Side-chain changes in a nanobody directed at meiotically up-regulated protein 113

A helical arginine, with a leucine one turn away on either side, marks the site considered here on meiotically up-regulated protein 113 from an unclassified Caudoviricetes virus. The binder is a nanobody, numbered sequentially along its chain. All structures and outcomes are computational predictions about the interface, not measurements.

Target, possibly a single domain: MNEQRLYLMENSAQLRKIGVAKNPLTRKRQLELASGQRIKILKCWETVGVKALEVERSLHVQYARRRLQGEWFAYIGIPEIEMLSGYDLIECNHDGSIRRRT

Starting nanobody: DVQLVESGGGLVQPGGSLRLSCAYSGSISNIVYIDWYRQAPGKERELVAGINLRIKDPADSTNYADSVKGRFTISRDSAKNTVYLQMNSLKPEDTAVYYCNAERVDGTTEDDYWGQGTQVTVSS

Modelled complex:
Amino acid sequence: MNEQRLYLMENSAQLRKIGVAKNPLTRKRQLELASGQRIKILKCWETVGVKALEVERSLHVQYARRRLQGEWFAYIGIPEIEMLSGYDLIECNHDGSIRRRT
Amino acid sequence: DVQLVESGGGLVQPGGSLRLSCAYSGSISNIVYIDWYRQAPGKERELVAGINLRIKDPADSTNYADSVKGRFTISRDSAKNTVYLQMNSLKPEDTAVYYCNAERVDGTTEDDYWGQGTQVTVSS
């Protein structure tokens, strides 16, 4: 099964996007091609015990007042996403692959 | 660090052609994309064309902005660590400074590097 990952990206206007993709690096590329702007992946996560899409939906509701253009939001920090009650998030590689743990 | 050196810009008449070169060097093993961006006066920098260095098949490795499809071709010479942008059927609206960009991705680390830019002017 190809699992979707939760991601946070930032565009050249310093707006941020919370989304899901099986491969966030490929998704970033699609967004760059569609907009013509450089986009940076700030962090990607595996979601534990819940689908990434459900976490995305919850975060979109939670931060609705920061929405500026489509699914692009004003500043949302990594700590804000990681401190959400009820979700276990584990950092993964930008291509969606699992990081090794020590 | 990655170093990028653009060349090949110049003045050309509408309908003319130019070939830009981007030589990349340094810590190049984790470069995923080499992209051409352009910036016209008073406008934001925009993606023109790109190539995924991890994919060998040209049909799967290259992408173009809609405004240049069919006129511009991106290619690479891996032996020379150089990416080219062949620009045909040039129009006045292609006038801009063209920048090469290299994106390195290593796990959770992402860096990008920009060249100095090369001016392309399309004018009668």

That arginine, target R29, initially meets binder Y33 and D35 in CDR1. The nanobody framework lies against target E32, L33, G36 and R38, while CDR3 reaches L25, K28 and the region around H94. Each round alters the baseline, the best design so far.

Round 1 changes Y to F at position 33 and, in CDR3, T to S at 108 and E to D at 110. The predicted result for binding is parity with the baseline, which stays. The pose shifts: F33 lies on target E32, Q37 and R38 instead of R29, S108 leaves E91 and R99, and D110 keeps a hydrogen bond to H94 but loses the K28 salt bridge.

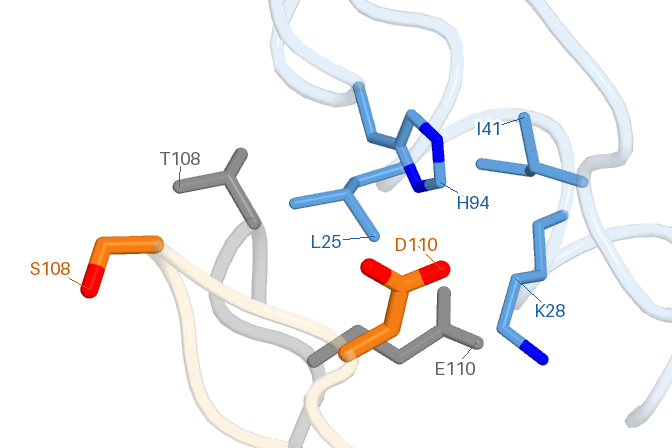
E to D at 110 and T to S at 108 near target L25, K28, I41 and H94, with the old binder laid onto the new pose (old side chains gray, new orange, target blue). In every panel, a dashed line is a polar contact in that particular model; the description keeps to bonds found in a majority of the models.

Round 2 changes L to Y at position 53 in CDR2. The modelled grip is tighter than before, and this becomes the baseline. Neither side chain touches the target steadily, and binder E110 loses its salt bridge to K28, so the contacts do not explain the gain.

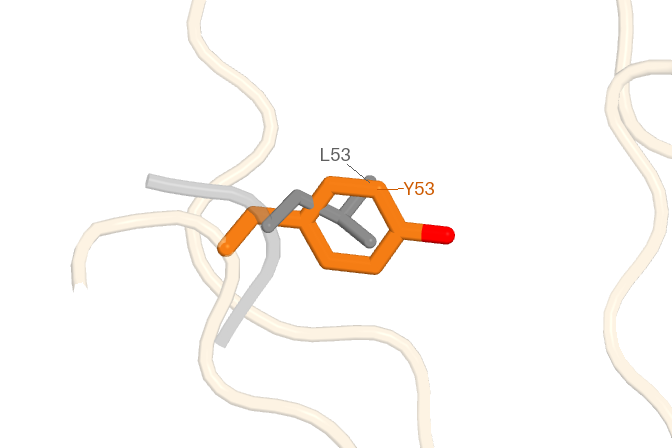
L to Y at 53, with no target residue close enough to draw.

Round 3 changes D to Q at position 35, G to Q at 107 and T to D at 108. The binder is expected to bind far less tightly, and no reliable pose emerges. In the baseline, D35 pairs with target R29 and R38, G107 and T108 hydrogen-bond to H94 through their backbones, and T108 rests on E91 and R99. Any of these could be the costly loss.

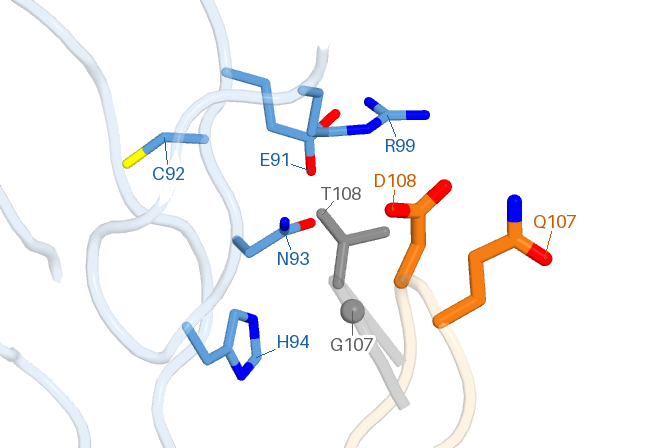
T to D at 108 and G to Q at 107, laid onto the earlier pose near target E91, H94 and R99.

Round 4 changes Y to F at position 33 and D to S at 106 in CDR3. The computed result is a large loss in binding, with no dependable placement. Binder Y33 had rested on target R29, whereas D106 had no steady partner.

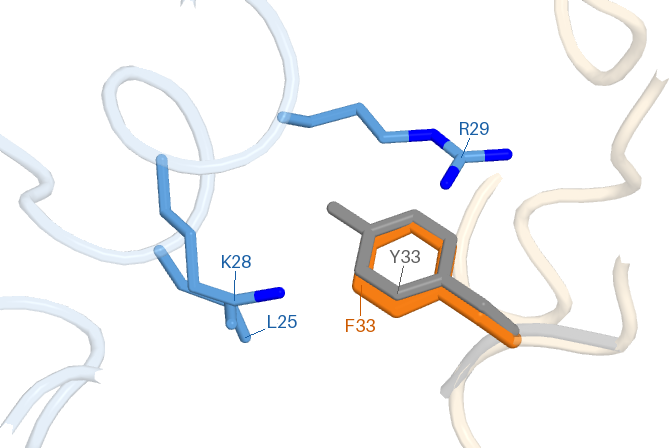
Y to F at 33, laid onto the earlier pose beside target L25, K28 and R29.

Round 5 changes only Y to F at position 33. The predicted grip is far looser than the baseline's, and the pose is uncertain. Removing the hydroxyl from the ring against target R29 is thus damaging in this background, and could account for round 4.

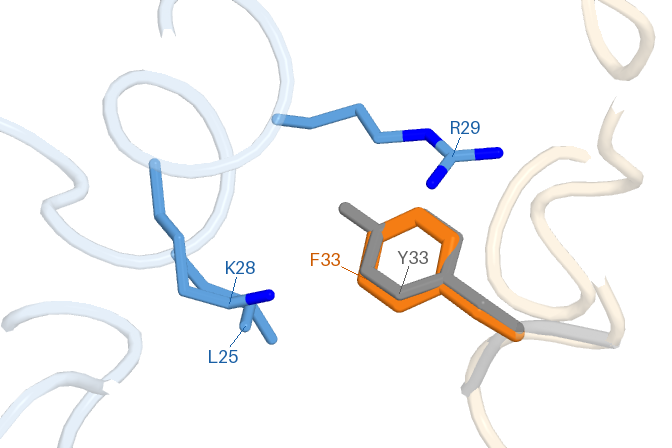
The lone Y to F at 33, laid onto the earlier pose near target L25, K28 and R29.

Round 6 changes Y to F at position 33 and, in CDR2, N to D at 52 and R to D at 54. The binder is expected to bind more tightly, and all three carry forward. F33 covers target L25 and R29, D52 gains a salt bridge to R29, and binder E110 regains K28. Position 54 gives up L25 and a salt bridge to target D95. The effect of F33 evidently depends on its neighbours, perhaps because D52 offers R29 a polar partner.

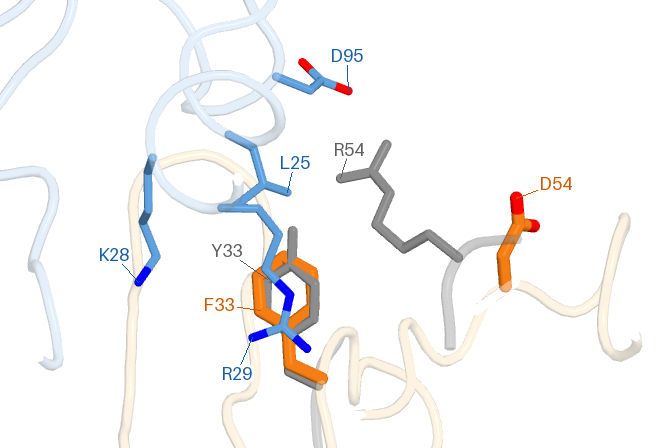
Y to F at 33 and R to D at 54 with target L25, K28, R29 and D95.

Round 7 changes D to Q at position 35, G to L at 107 and T to Y at 108. The prediction is a large loss in binding, without a trustworthy pose. As in round 3, the charge facing target R29 and R38 disappears while the loop beside H94 grows bulkier, so the causes cannot be separated.

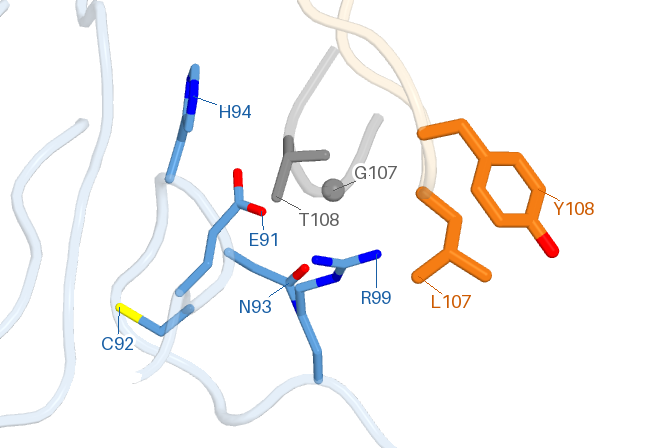
T to Y at 108 and G to L at 107, laid onto the earlier pose near target E91, H94 and R99.

Round 8 changes G to L at position 50 and I to L at 51, both in CDR2. The modelled grip is about as tight as before, and the baseline stays. L50 settles against target R29 and L33, where glycine only grazed R29, and position 51 remains marginal. There appears to be room here, but little reward for filling it.

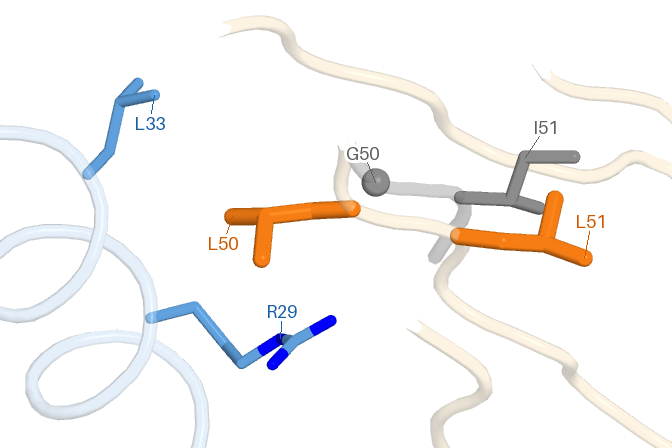
G to L at 50 and I to L at 51 beside target R29 and L33.

Round 9 changes F to T at position 33, D to Q at 35 and G to R at 107. The binder is expected to bind far less tightly and cannot be placed reliably. It sheds the ring on target L25 and R29, the acid pairing with R29 and R38, and the flexible glycine at H94 all at once.

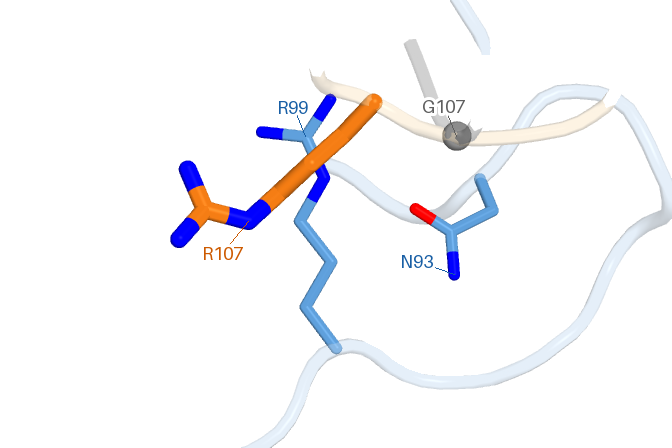
G to R at 107 near target N93 and R99.

Round 10 changes D to G at position 35 and D to A at 112 in CDR3. The computed result is a large loss in binding, with no credible pose. Both acids had paired with target R38, and D35 also with R29. Because G107 is untouched, this points more directly to the need to balance those arginines.

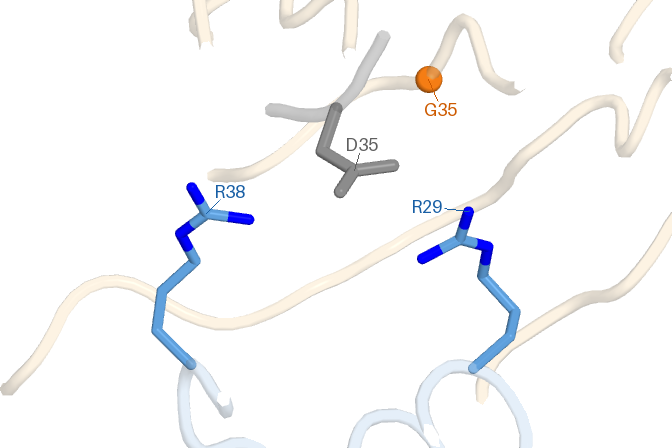
D to G at 35 with target R29 and R38.

Round 11 changes D back to R at position 54 and E to D at 110. The predicted grip is tighter than before, and the pair enters the baseline. R54 lies on target L25 and hydrogen-bonds to T26. The shorter D110 keeps H94 but releases K28 and the I41 backbone. Binder T108 trades its hydrogen bond to H94 for packing, and D52 loses its bridge to R29. The gain therefore comes despite lost salt bridges.

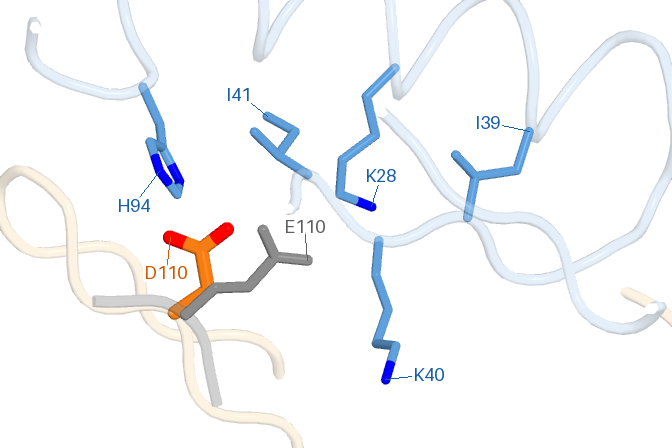
E to D at 110 among target K28, K40, I41 and H94.

Round 12 changes R to G at position 54. The binder is expected to bind less tightly, and R54 stays. Glycine reaches neither target L25 nor T26, suggesting that arginine's long stem and polar tip help here, although round 6 improved without them.

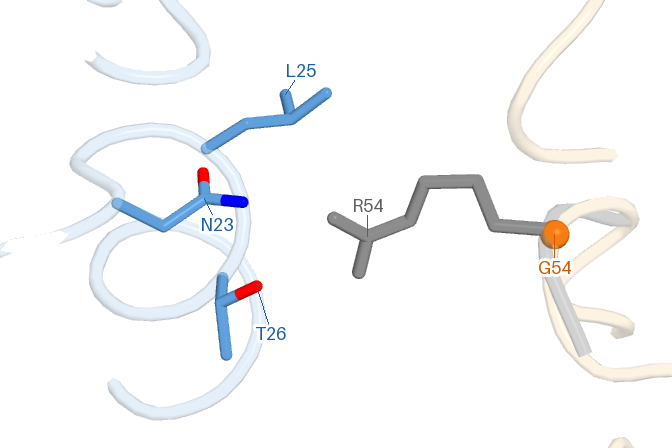
R to G at 54 near target N23, L25 and T26.

Round 13 changes I to W at position 51 and E to W at 103 in CDR3. The predicted result is a loss in binding relative to the baseline. W51 still only brushes target R29. W103 spreads over K28, R38 and K40 but forfeits the K28 salt bridge, while binder F33 leaves L25 and D35 loses R38. Bulk seems a poor substitute for charge on this basic patch.

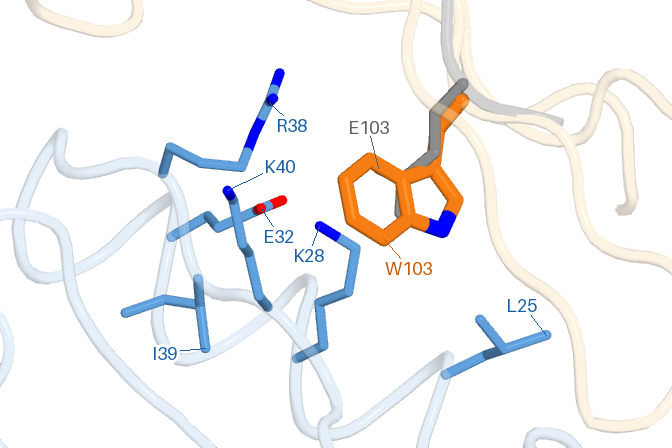
E to W at 103 among target K28, E32, R38 and K40.

Round 14 changes V to R at position 105, G to V at 107 and D to N at 110, all in CDR3. The modelled grip is far looser than before. R105 abandons target L25, V107 loses the backbone hydrogen bond to H94, and N110 moves from H94 to K40. Binder T108 also leaves H94, suggesting that the loop's hold there has largely gone.

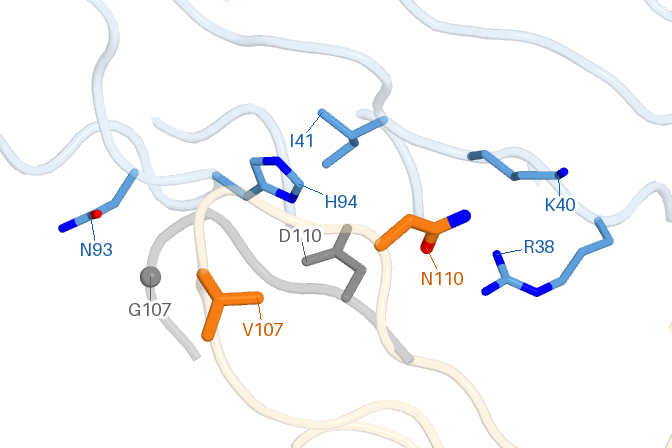
G to V at 107 and D to N at 110 near target K40, N93 and H94.

Round 15 changes K to D at position 56 in CDR2 and D to E at 110. The binder is expected to bind about as tightly, so the baseline stays. Position 56 has no steady contact either way. E110 keeps target H94 and recovers the K28 salt bridge, while binder D35 loses R38. Either acid appears workable at 110.

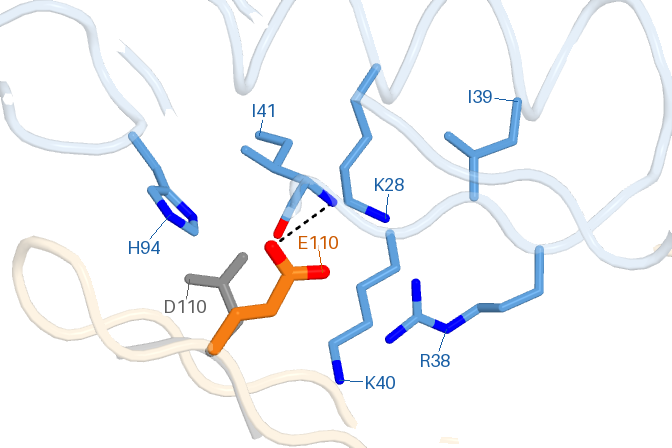
D to E at 110 near target K28, K40, I41 and H94.

Round 16 changes F to L at position 33 and N to M at 101 in CDR3. The computed result for binding is parity, and neither is kept. L33 of the binder retains target R29 but not L25, and M101 lies against R38 where asparagine hydrogen-bonded to it. Binder D35 loses R38 while D112 gains a salt bridge to K40, which may compensate.

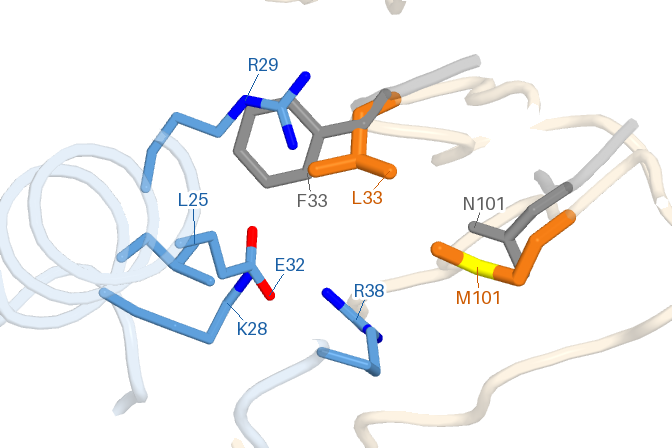
F to L at 33 and N to M at 101 with target L25, R29 and R38.

Round 17 changes D to I at position 110. The predicted grip is looser than the baseline's. Isoleucine still touches target H94 but cannot hydrogen-bond through its side chain, and binder T108 slips off H94. Nonpolar contact alone seems insufficient here.

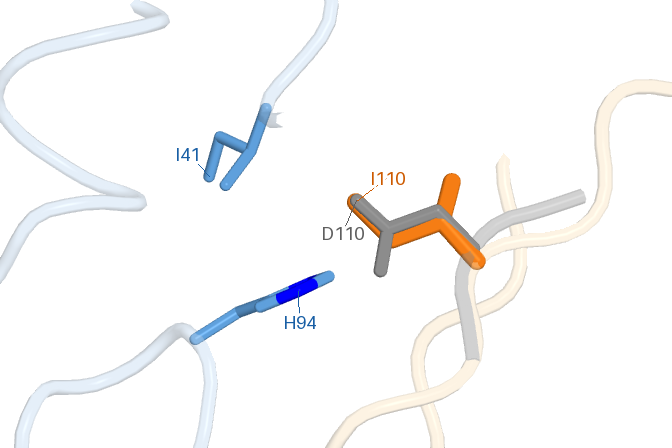
D to I at 110 beside target I41 and H94.

The best design is that of round 11, predicted with a confident interface to bind far better than the start. It carries Y to F at position 33, N to D at 52, L to Y at 53 and E to D at 110.

Best design: DVQLVESGGGLVQPGGSLRLSCAYSGSISNIVFIDWYRQAPGKERELVAGIDYRIKDPADSTNYADSVKGRFTISRDSAKNTVYLQMNSLKPEDTAVYYCNAERVDGTTDDDYWGQGTQVTVSS

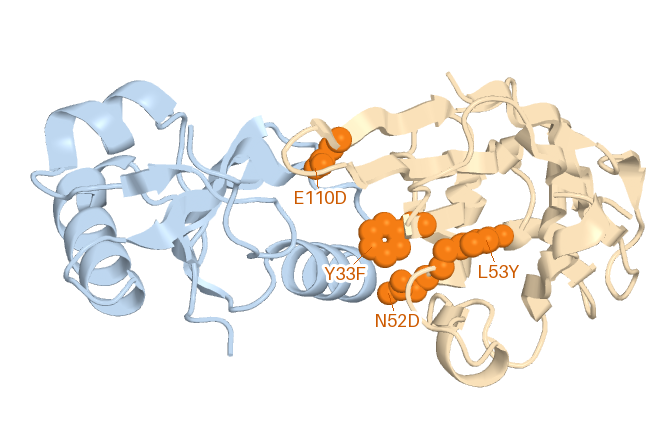
The whole complex, target pale blue and binder pale orange, with side chains that differ from the start as orange spheres.

The predictions favor acids facing this target's basic residues: binder D35 at R29 and R38, D112 at R38 and E103 at K28. They favor a ring or leucine at 33 against R29, with V105 and R54 covering target L25. At target H94, they favor G107 for the backbone hydrogen bond, T108 alongside and an acid at 110. Framework Y37, L47 and N63, never varied, complete the interface at target R38, G36 and L33.

The predictions argue against glycine at 54, isoleucine at 110 and exchanging Y33 for phenylalanine without regard to CDR2. Neutralizing D35 or enlarging G107 always accompanies a large predicted loss, although neither is tested alone.